User: My target is a bacterial peptidase, possibly just one domain of it, and my binder is an antibody Fv. Where do they meet?

Target: MNPMLVSRFRRILALLESAETLEDMNLPGLCLHQLKGNRRGTWAVKVSGNWHVTFRLKEGDIIDVDYEDYH

Starting design: VH: EVQLVESGPALVKPTQTLTLTCSFSGFSLSEPNIALSWIRQPPGKALEWLALIINSSSSPYITYSSSLKTRLTISKDTSKSQVVLTMTNMDPVDTATYYCARWQKDEETLAWALDLWGRGTLVTVSS VL: QPVLTQPPSASGTPGQRVTISCSGSSSNIGDYDVSWYQQVPGTAPKLLIYGNSYRASGVPDRFSGSKSATSASLAISGLQSEDEADYYCAANDNRDIGKVVFGGGTKLTVL

This is the structural model for those sequences.
Amino acid sequence: MNPMLVSRFRRILALLESAETLEDMNLPGLCLHQLKGNRRGTWAVKVSGNWHVTFRLKEGDIIDVDYEDYH
Amino acid sequence: EVQLVESGPALVKPTQTLTLTCSFSGFSLSEPNIALSWIRQPPGKALEWLALIINSSSSPYITYSSSLKTRLTISKDTSKSQVVLTMTNMDPVDTATYYCARWQKDEETLAWALDLWGRGTLVTVSS
Amino acid sequence: QPVLTQPPSASGTPGQRVTISCSGSSSNIGDYDVSWYQQVPGTAPKLLIYGNSYRASGVPDRFSGSKSATSASLAISGLQSEDEADYYCAANDNRDIGKVVFGGGTKLTVL
Repeated sequence: MNPMLVSRFRRILALLESAETLEDMNLPGLCLHQLKGNRRGTWAVKVSGNWHVTFRLKEGDIIDVDYEDYH
Repeated sequence: EVQLVESGPALVKPTQTLTLTCSFSGFSLSEPNIALSWIRQPPGKALEWLALIINSSSSPYITYSSSLKTRLTISKDTSKSQVVLTMTNMDPVDTATYYCARWQKDEETLAWALDLWGRGTLVTVSS
Repeated sequence: QPVLTQPPSASGTPGQRVTISCSGSSSNIGDYDVSWYQQVPGTAPKLLIYGNSYRASGVPDRFSGSKSATSASLAISGLQSEDEADYYCAANDNRDIGKVVFGGGTKLTVL
């Protein structure tokens, strides 16, 4: 992985760890969005290209953090 | 009526600290999909982004231009609908018009853009 | 740090179509939407295009934007004398969250 993308990935994880609400992830350049269809309730932010960090919310907590190729 | 107004000194001496205030009305930084940036433009030259501040649950999210981050501090004054930028160790090359501008995220397209700009304030750095 | 590259100048005569290019990289235009700003001399910039191709409110439909790979283009059809201005592209950059890069600007002259 490009060293710059490793740094970006780490910053996204730090934001997720400190986030108290979904709106804490609603920043320019993260492209926060909800997944469609049977994945409704899962949210994504962009790392680079098609690669995203996905997560869910449960009672204000961010859970099920994963790194996915998104298309 | 939605607007942004920049204020601060027109003249600053080299090595001094510049303090600029962006006063806004007709919207709140606590609204979703809203952020503010400072952008500057030296006379006859291109726009240069300086900083972003956006509201968050506990403390605002703030980021700075990498080349200037050691000289910049941005903060908000929630009681006055103001955002304040300070820039230390001013130099004649920092002479520019300084703009405050609002980021708005469009809910349909999810795109962010600077949809509202103040008129700018010219800061001259000279002995 | 990558800078979006625009031609420093462009020109056309009334009624012509003019395009202004904006060249970036995978770290900015390749991953993020492009916005375009018009700046009439002596005034603040004004949003023209957001989300690569959507016109801001009040912008005539003779302004259009597009993006392909790591480049973007602003087109102005039916050129008018009041279109004489500086034009800037902008995008986020993946090197920091919330980071923005601008193009160097294009001075459009209407002959």

Model: The site centers on the target's loop from Asn26 to Cys31, flanked by helical residues such as Arg11, Leu15 and Asp24, and by a strand carrying Lys46 and Ser48. Every structure and effect on binding here is computed, not measured. Binder residues are marked HC or LC for heavy or light chain, and numbered sequentially along each chain.

User: In the first round, how would HC serine 57 to histidine with LC aspartate 31 to tryptophan change engagement?

Model: Predicted engagement is about unchanged, so the parent, meaning the best design so far, stays. HC His57 trades hydrogen bonds with target Thr21 and Asp24 for bonds to the backbone of Glu23 and Asn26. LC Trp31 gives up a salt bridge with target Lys46 but lies against Met4 and Leu5. The exchanges may offset each other.

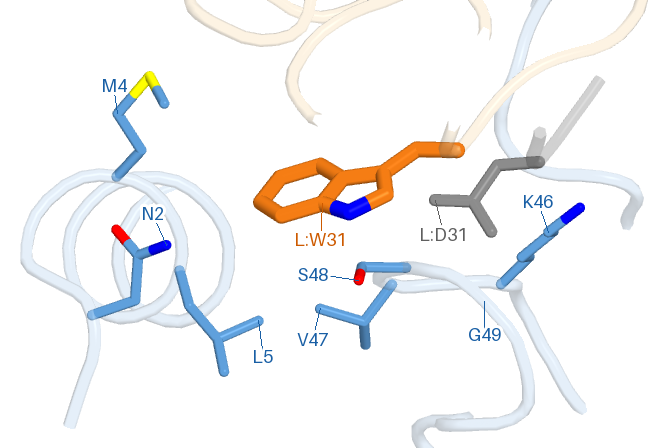
LC aspartate 31 to tryptophan, with the old side chain gray, the new one orange, and target residues including Met4, Leu5 and Lys46 blue. These views use one predicted model apiece and draw its polar contacts as dashes; the description keeps to bonds found in a majority of the models.

User: Can I order HC serine 57 to phenylalanine with HC lysine 105 to asparagine without losing binding?

Model: No, binding is predicted to drop, so neither is kept. HC Asn105 still hydrogen-bonds to target Asn26, but HC Phe57 loses serine's bonds and only grazes target Asp24. A nonpolar ring may suit this acidic patch poorly, though the two mutations aren't separated.

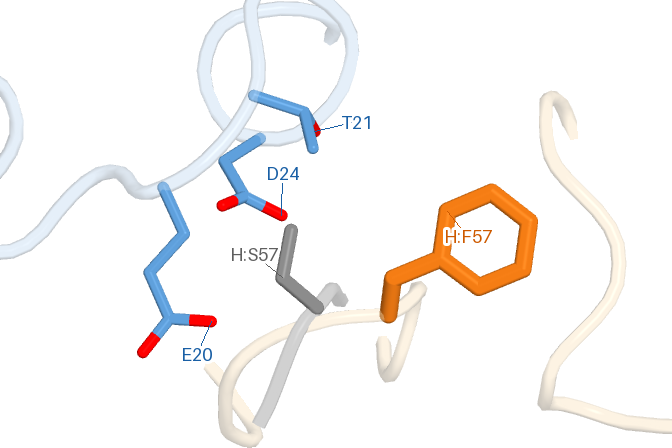
HC serine 57 to phenylalanine, near target Glu20, Thr21 and Asp24.

User: After HC isoleucine 54 to alanine, how well does it bind?

Model: Better, by prediction, and this becomes the parent. Isoleucine rests against target Leu27, which alanine hardly reaches. Meanwhile, HC Trp103 meets target Pro28, the HC Asn33 backbone bonds to target Glu23, and LC Asn92 bonds to target Gly29's backbone. Removing bulk may let neighboring loops settle closer.

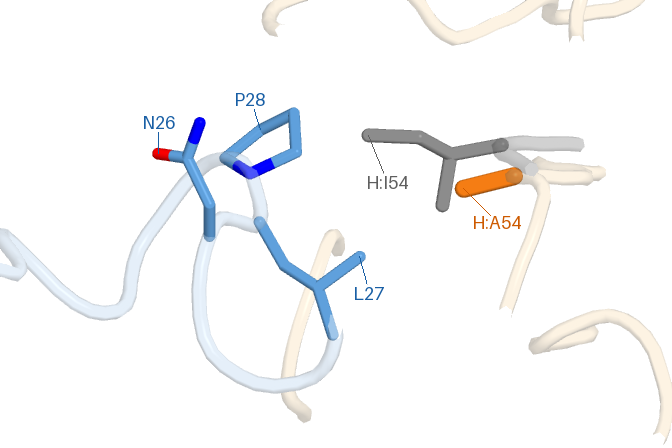
HC isoleucine 54 to alanine, near target Asn26, Leu27 and Pro28.

User: How does HC tyrosine 61 to phenylalanine with HC tryptophan 112 to threonine alter the interaction?

Model: The modelled interaction is diminished, and the parent stays. HC Phe61 preserves contact with target Leu15 and Leu27, whereas HC Thr112 loses tryptophan's hold on target Asn26, Leu27 and Pro28. Losing that broad ring is the likelier cause.

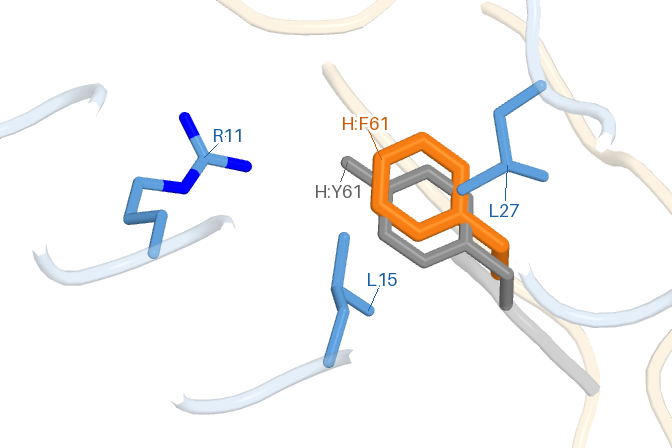
HC tyrosine 61 to phenylalanine, near target Arg11, Leu15 and Leu27.

User: Does the HC asparagine 33 to glycine variant bind more tightly than the parent?

Model: No, predicted binding is essentially unchanged, and glycine isn't adopted. The backbone bond to target Glu23 survives, while the side-chain bond to target Asn26 disappears, suggesting that it contributes little.

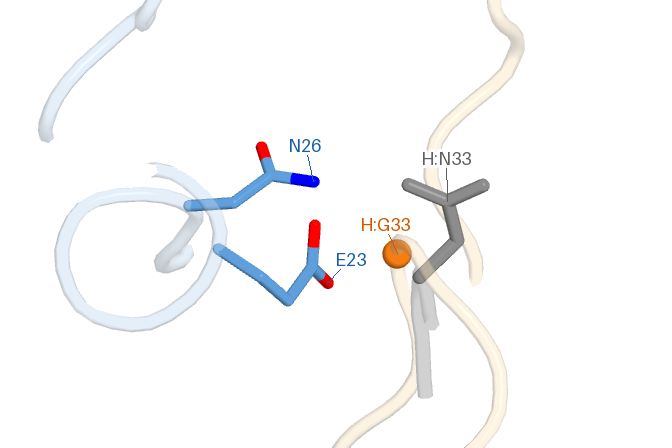
HC asparagine 33 to glycine, near target Glu23 and Asn26.

User: Is HC lysine 105 to histidine with LC asparagine 92 to threonine a gain, a loss or neutral?

Model: A predicted loss, so both are discarded. HC His105 maintains the bond to target Asn26. LC Thr92 still touches target Gly29, but loses the bond to its backbone and the contact with Pro28. The shorter, branched side chain may place its polar group poorly for this loop.

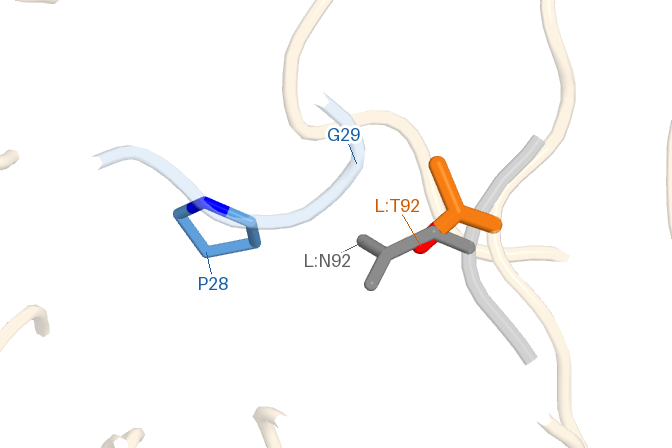
LC asparagine 92 to threonine, near target Pro28 and Gly29.

User: How would HC asparagine 33 to lysine change engagement?

Model: Computed engagement stays about level, and the parent stands. Lysine only brushes target Glu23 and Asn26, losing the hydrogen bonds and forming no salt bridge despite its charge. New contact between HC Pro32 and target Glu23 may compensate.

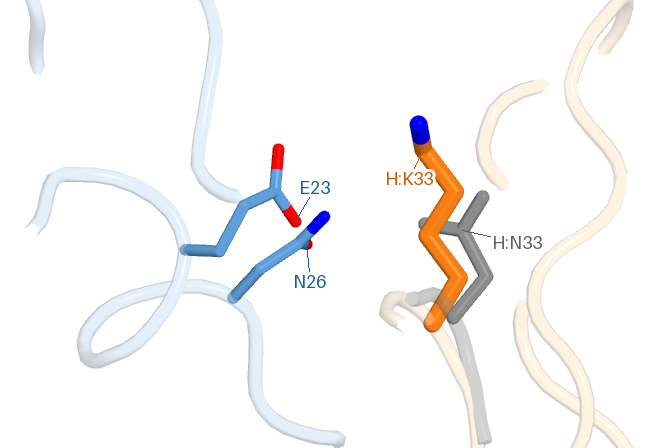
HC asparagine 33 to lysine, near target Glu23 and Asn26.

User: Can I order LC asparagine 92 to leucine with LC isoleucine 97 to serine without losing binding?

Model: No, binding is expected to fall, so keep the parent. LC Ile97 nestles among target Arg11, Ile12, Leu27 and Leu30, a largely hydrophobic patch that small, polar serine all but vacates. LC Leu92 cannot make asparagine's bond to target Gly29. The LC Asp96 salt bridge to target Arg11 and the LC Gly98 backbone bond to target Pro28 also go, suggesting a disturbance along the binder's loop.

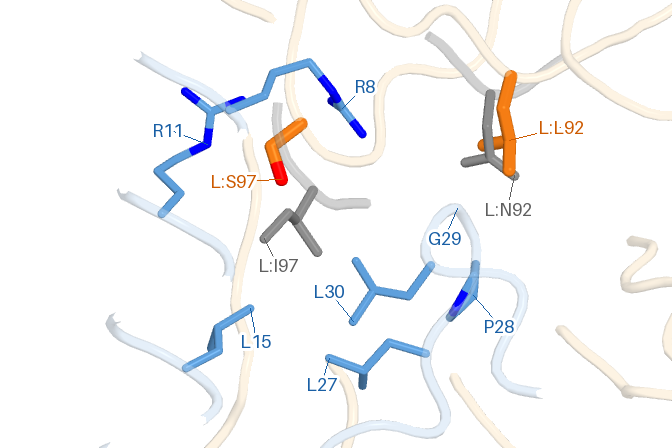
LC isoleucine 97 to serine and LC asparagine 92 to leucine, near target Arg11 and Leu27 through Leu30.

User: After HC asparagine 33 to phenylalanine with HC leucine 52 to valine, how well does it bind?

Model: Less well, by prediction, and neither carries forward. HC Phe33 leans on target Asn26 without the former hydrogen bonds, and the shorter HC Val52 no longer reaches target Pro28. Since HC position 33 tolerates glycine and lysine, I suspect valine, although phenylalanine's bulk could also matter.

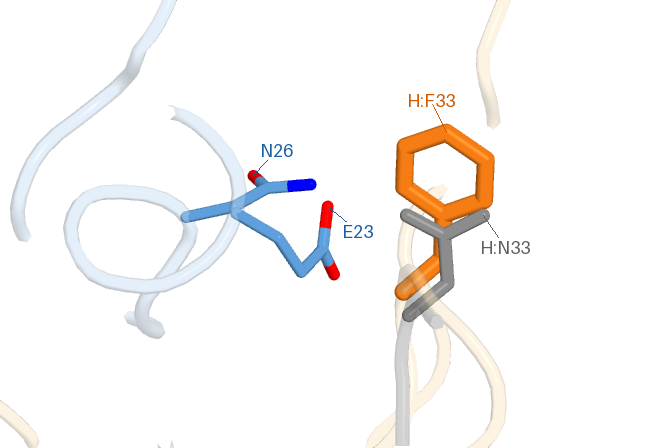
HC asparagine 33 to phenylalanine, near target Glu23 and Asn26.

User: How does LC aspartate 96 to leucine alter the interaction?

Model: The modelled interaction is about as strong, so aspartate stays. Leucine gives up the salt bridge to target Arg11 and scarcely touches it. Pairing charges costs some of their hydration, which may explain why this bridge seems dispensable.

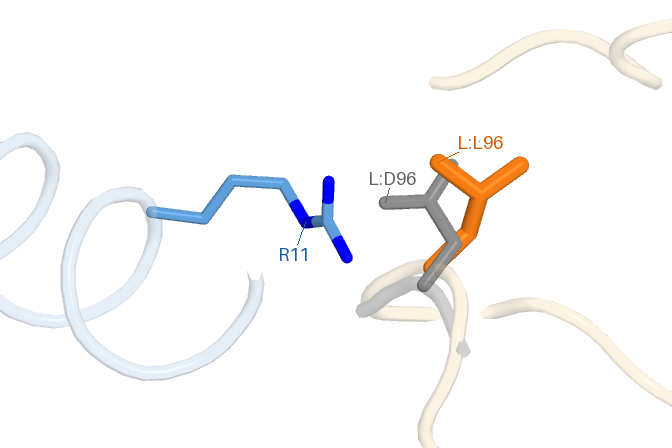
LC aspartate 96 to leucine, near target Arg11.

User: Does HC serine 57 to arginine with LC aspartate 31 to histidine tighten binding?

Model: No, predicted binding is much the same, and the parent remains. HC Arg57 loses serine's bonds and finds no lasting partner. LC His31 loses the salt bridge but keeps backbone-mediated bonds with target Lys46 and Gly49. New contacts elsewhere, including HC Leu110 against target Cys31, may balance the losses.

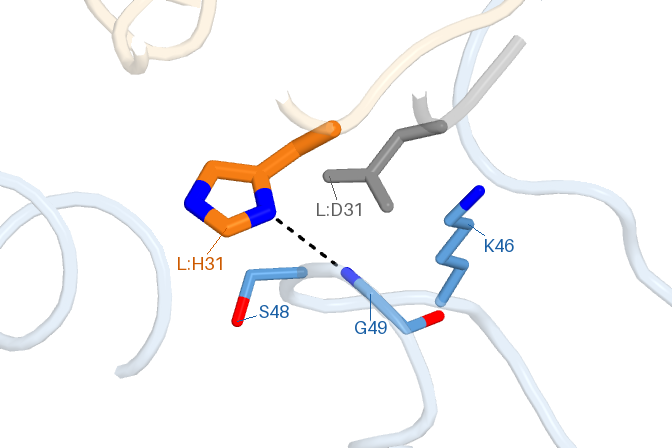
LC aspartate 31 to histidine, near target Lys46, Ser48 and Gly49.

User: Label HC serine 56 to tyrosine as gain, loss or neutral.

Model: A predicted gain, making it the new parent. Serine only hydrogen-bonds to target Asp24. Tyrosine spreads across target Leu15, Ser18, Ala19 and Asp24, and bonds to the backbone of Leu15 and Ala19. A ring tipped with a hydroxyl offers both packing and polar reach, apparently outweighing the side-chain bonds that HC Ser57 loses to target Thr21 and Asp24.

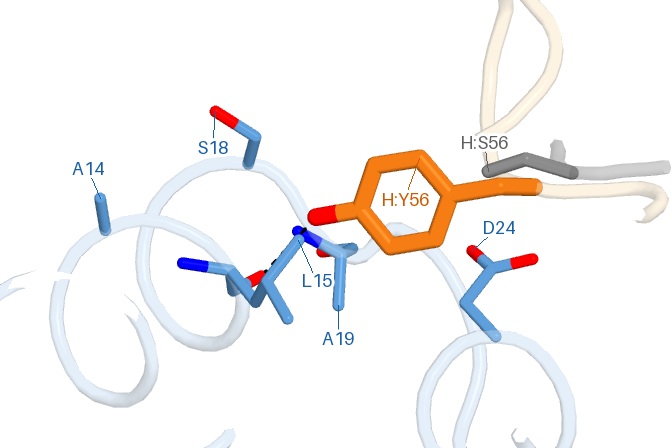
HC serine 56 to tyrosine, near target Leu15, Ser18, Ala19 and Asp24.

User: How would HC lysine 105 to histidine alone change engagement?

Model: It leaves predicted engagement about unchanged and isn't kept. Histidine retains the hydrogen bond to target Asn26 and adds packing there. This points toward LC Thr92 as the problem in the sixth round, although the parent now differs.

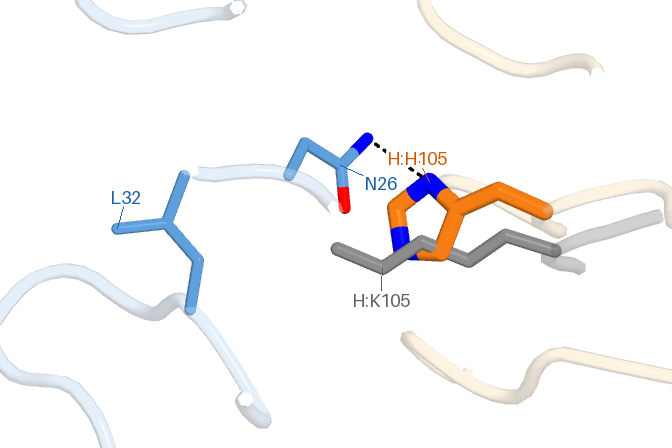
HC lysine 105 to histidine, near target Asn26 and Leu32.

User: Can I order HC proline 32 to lysine without losing binding?

Model: Yes, binding is expected to hold steady, though the parent keeps proline. Either residue sits against target Glu23, and lysine forms no salt bridge, so its charge seems to add little.

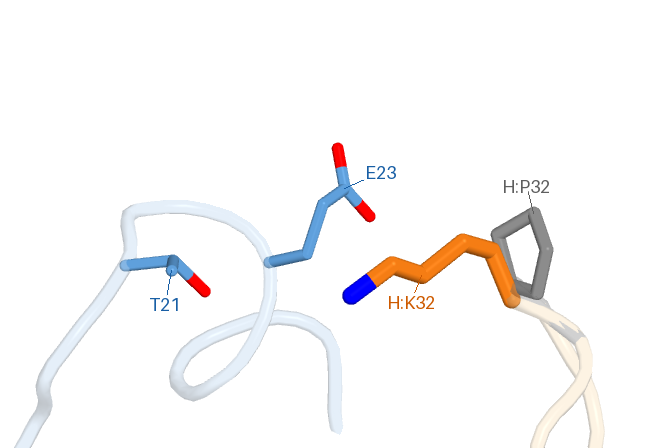
HC proline 32 to lysine, near target Thr21 and Glu23.

User: After HC tryptophan 112 to asparagine, how well does it bind?

Model: Predicted binding is weaker, so tryptophan stays. Its coverage of target Asn26, Leu27 and Pro28 gives way to a glancing touch on Gly29, and LC Ile97 loses contact with target Arg11 and Leu15. Like threonine, asparagine appears too small and polar to cover this loop.

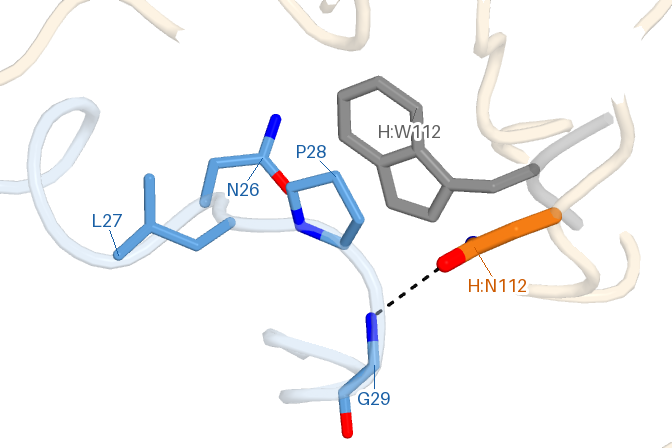
HC tryptophan 112 to asparagine, near target Asn26 through Gly29.

User: How does HC tryptophan 112 to phenylalanine with LC asparagine 94 to aspartate alter the interaction?

Model: Its computed strength is essentially unaltered, and the parent stands. HC Phe112 still covers target Asn26, Leu27 and Pro28, suggesting that another aromatic ring can serve. LC Asp94 swaps packing against target Arg8 for a bond from its own backbone, and reaches target Met4 and Ser48. The mutations could also be offsetting each other.

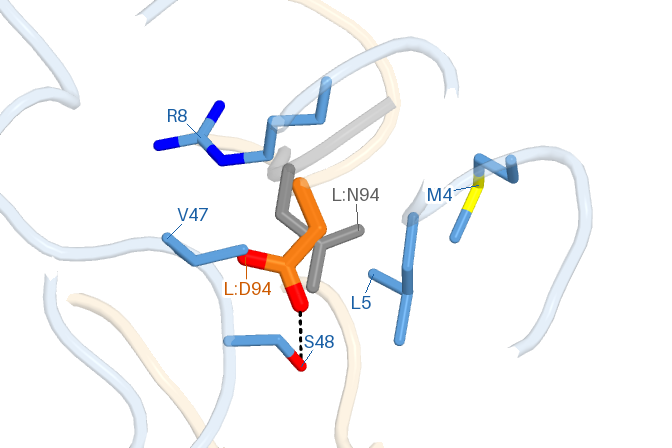
LC asparagine 94 to aspartate, near target Met4, Arg8 and Ser48.

User: Does LC tyrosine 32 to histidine with LC valine 100 to asparagine tighten binding?

Model: Yes, predicted binding is tighter, and both join the parent. LC His32 stays against target Gly29 but loses tyrosine's bonds to Arg8 and the Gly29 backbone, and its contact with Cys31. LC position 100 has no stable target contact before or after. These contacts don't explain the gain. It may be indirect, since LC Asn92 regains its contact with target Pro28 and bond to Gly29, and LC Asn94 reaches target Met4. Neither mutation can be credited alone.

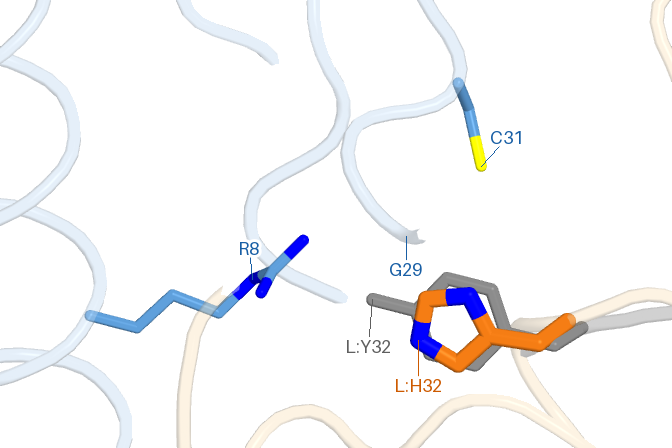
LC tyrosine 32 to histidine, near target Arg8, Gly29 and Cys31.

User: On this parent, is HC asparagine 33 to glycine a gain, a loss or neutral?

Model: Neutral again by prediction, so asparagine stays. Glycine keeps the backbone bond to target Glu23 and loses the bond to target Asn26, which still seems expendable.

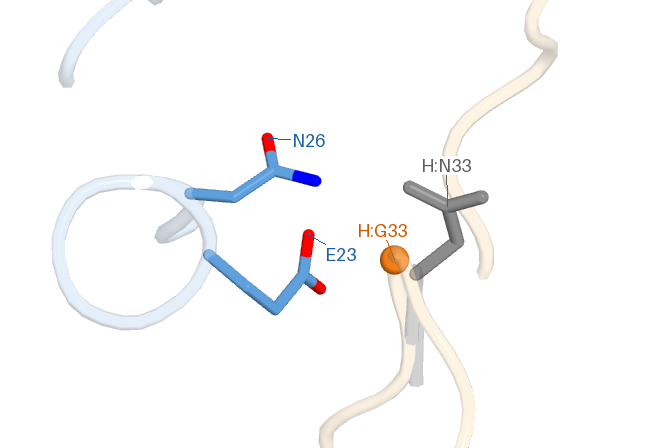
HC asparagine 33 to glycine, beside target Glu23 and Asn26.

User: Which design is best overall?

Model: The one combining HC isoleucine 54 to alanine, HC serine 56 to tyrosine, LC tyrosine 32 to histidine and LC valine 100 to asparagine. It is predicted to bind far better than the start, with a confidently modelled interface.

Final design: VH: EVQLVESGPALVKPTQTLTLTCSFSGFSLSEPNIALSWIRQPPGKALEWLALIANYSSSPYITYSSSLKTRLTISKDTSKSQVVLTMTNMDPVDTATYYCARWQKDEETLAWALDLWGRGTLVTVSS VL: QPVLTQPPSASGTPGQRVTISCSGSSSNIGDHDVSWYQQVPGTAPKLLIYGNSYRASGVPDRFSGSKSATSASLAISGLQSEDEADYYCAANDNRDIGKNVFGGGTKLTVL

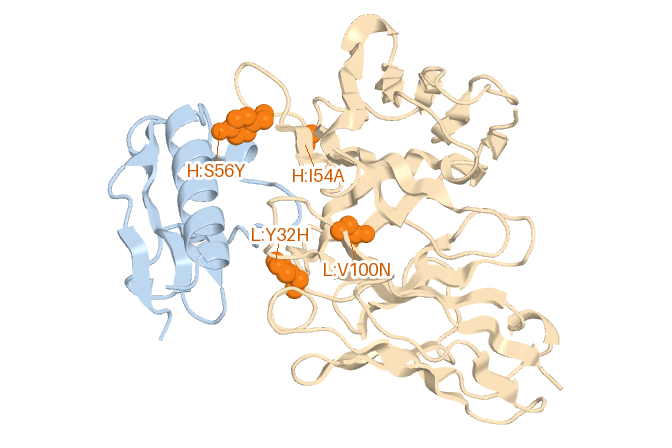
The final complex, with the target pale blue, the binder pale orange, and side chains that differ from the start as orange spheres.

User: What does this target want from a binder?

Model: The predictions favor close coverage of the target's Asn26 to Gly29 loop, with an aromatic ring at HC 112 and a small residue at HC 54. They also favor tyrosine at HC 56, reaching the target backbone at Leu15 and Ala19, and LC His32 with LC Asn100 as a pair.

Paired mutations suggest, less firmly, keeping HC Leu52 against target Pro28, LC Asn92 bonded to target Gly29, and LC Ile97 in its hydrophobic patch. HC positions 32, 33 and 105 and LC 96 tolerate the single mutations tried, and adding positive charge near the target's acidic residues brings no predicted benefit. The predictions argue most clearly against small polar residues at HC 112, and more tentatively against serine at LC 97 or phenylalanine at HC 57.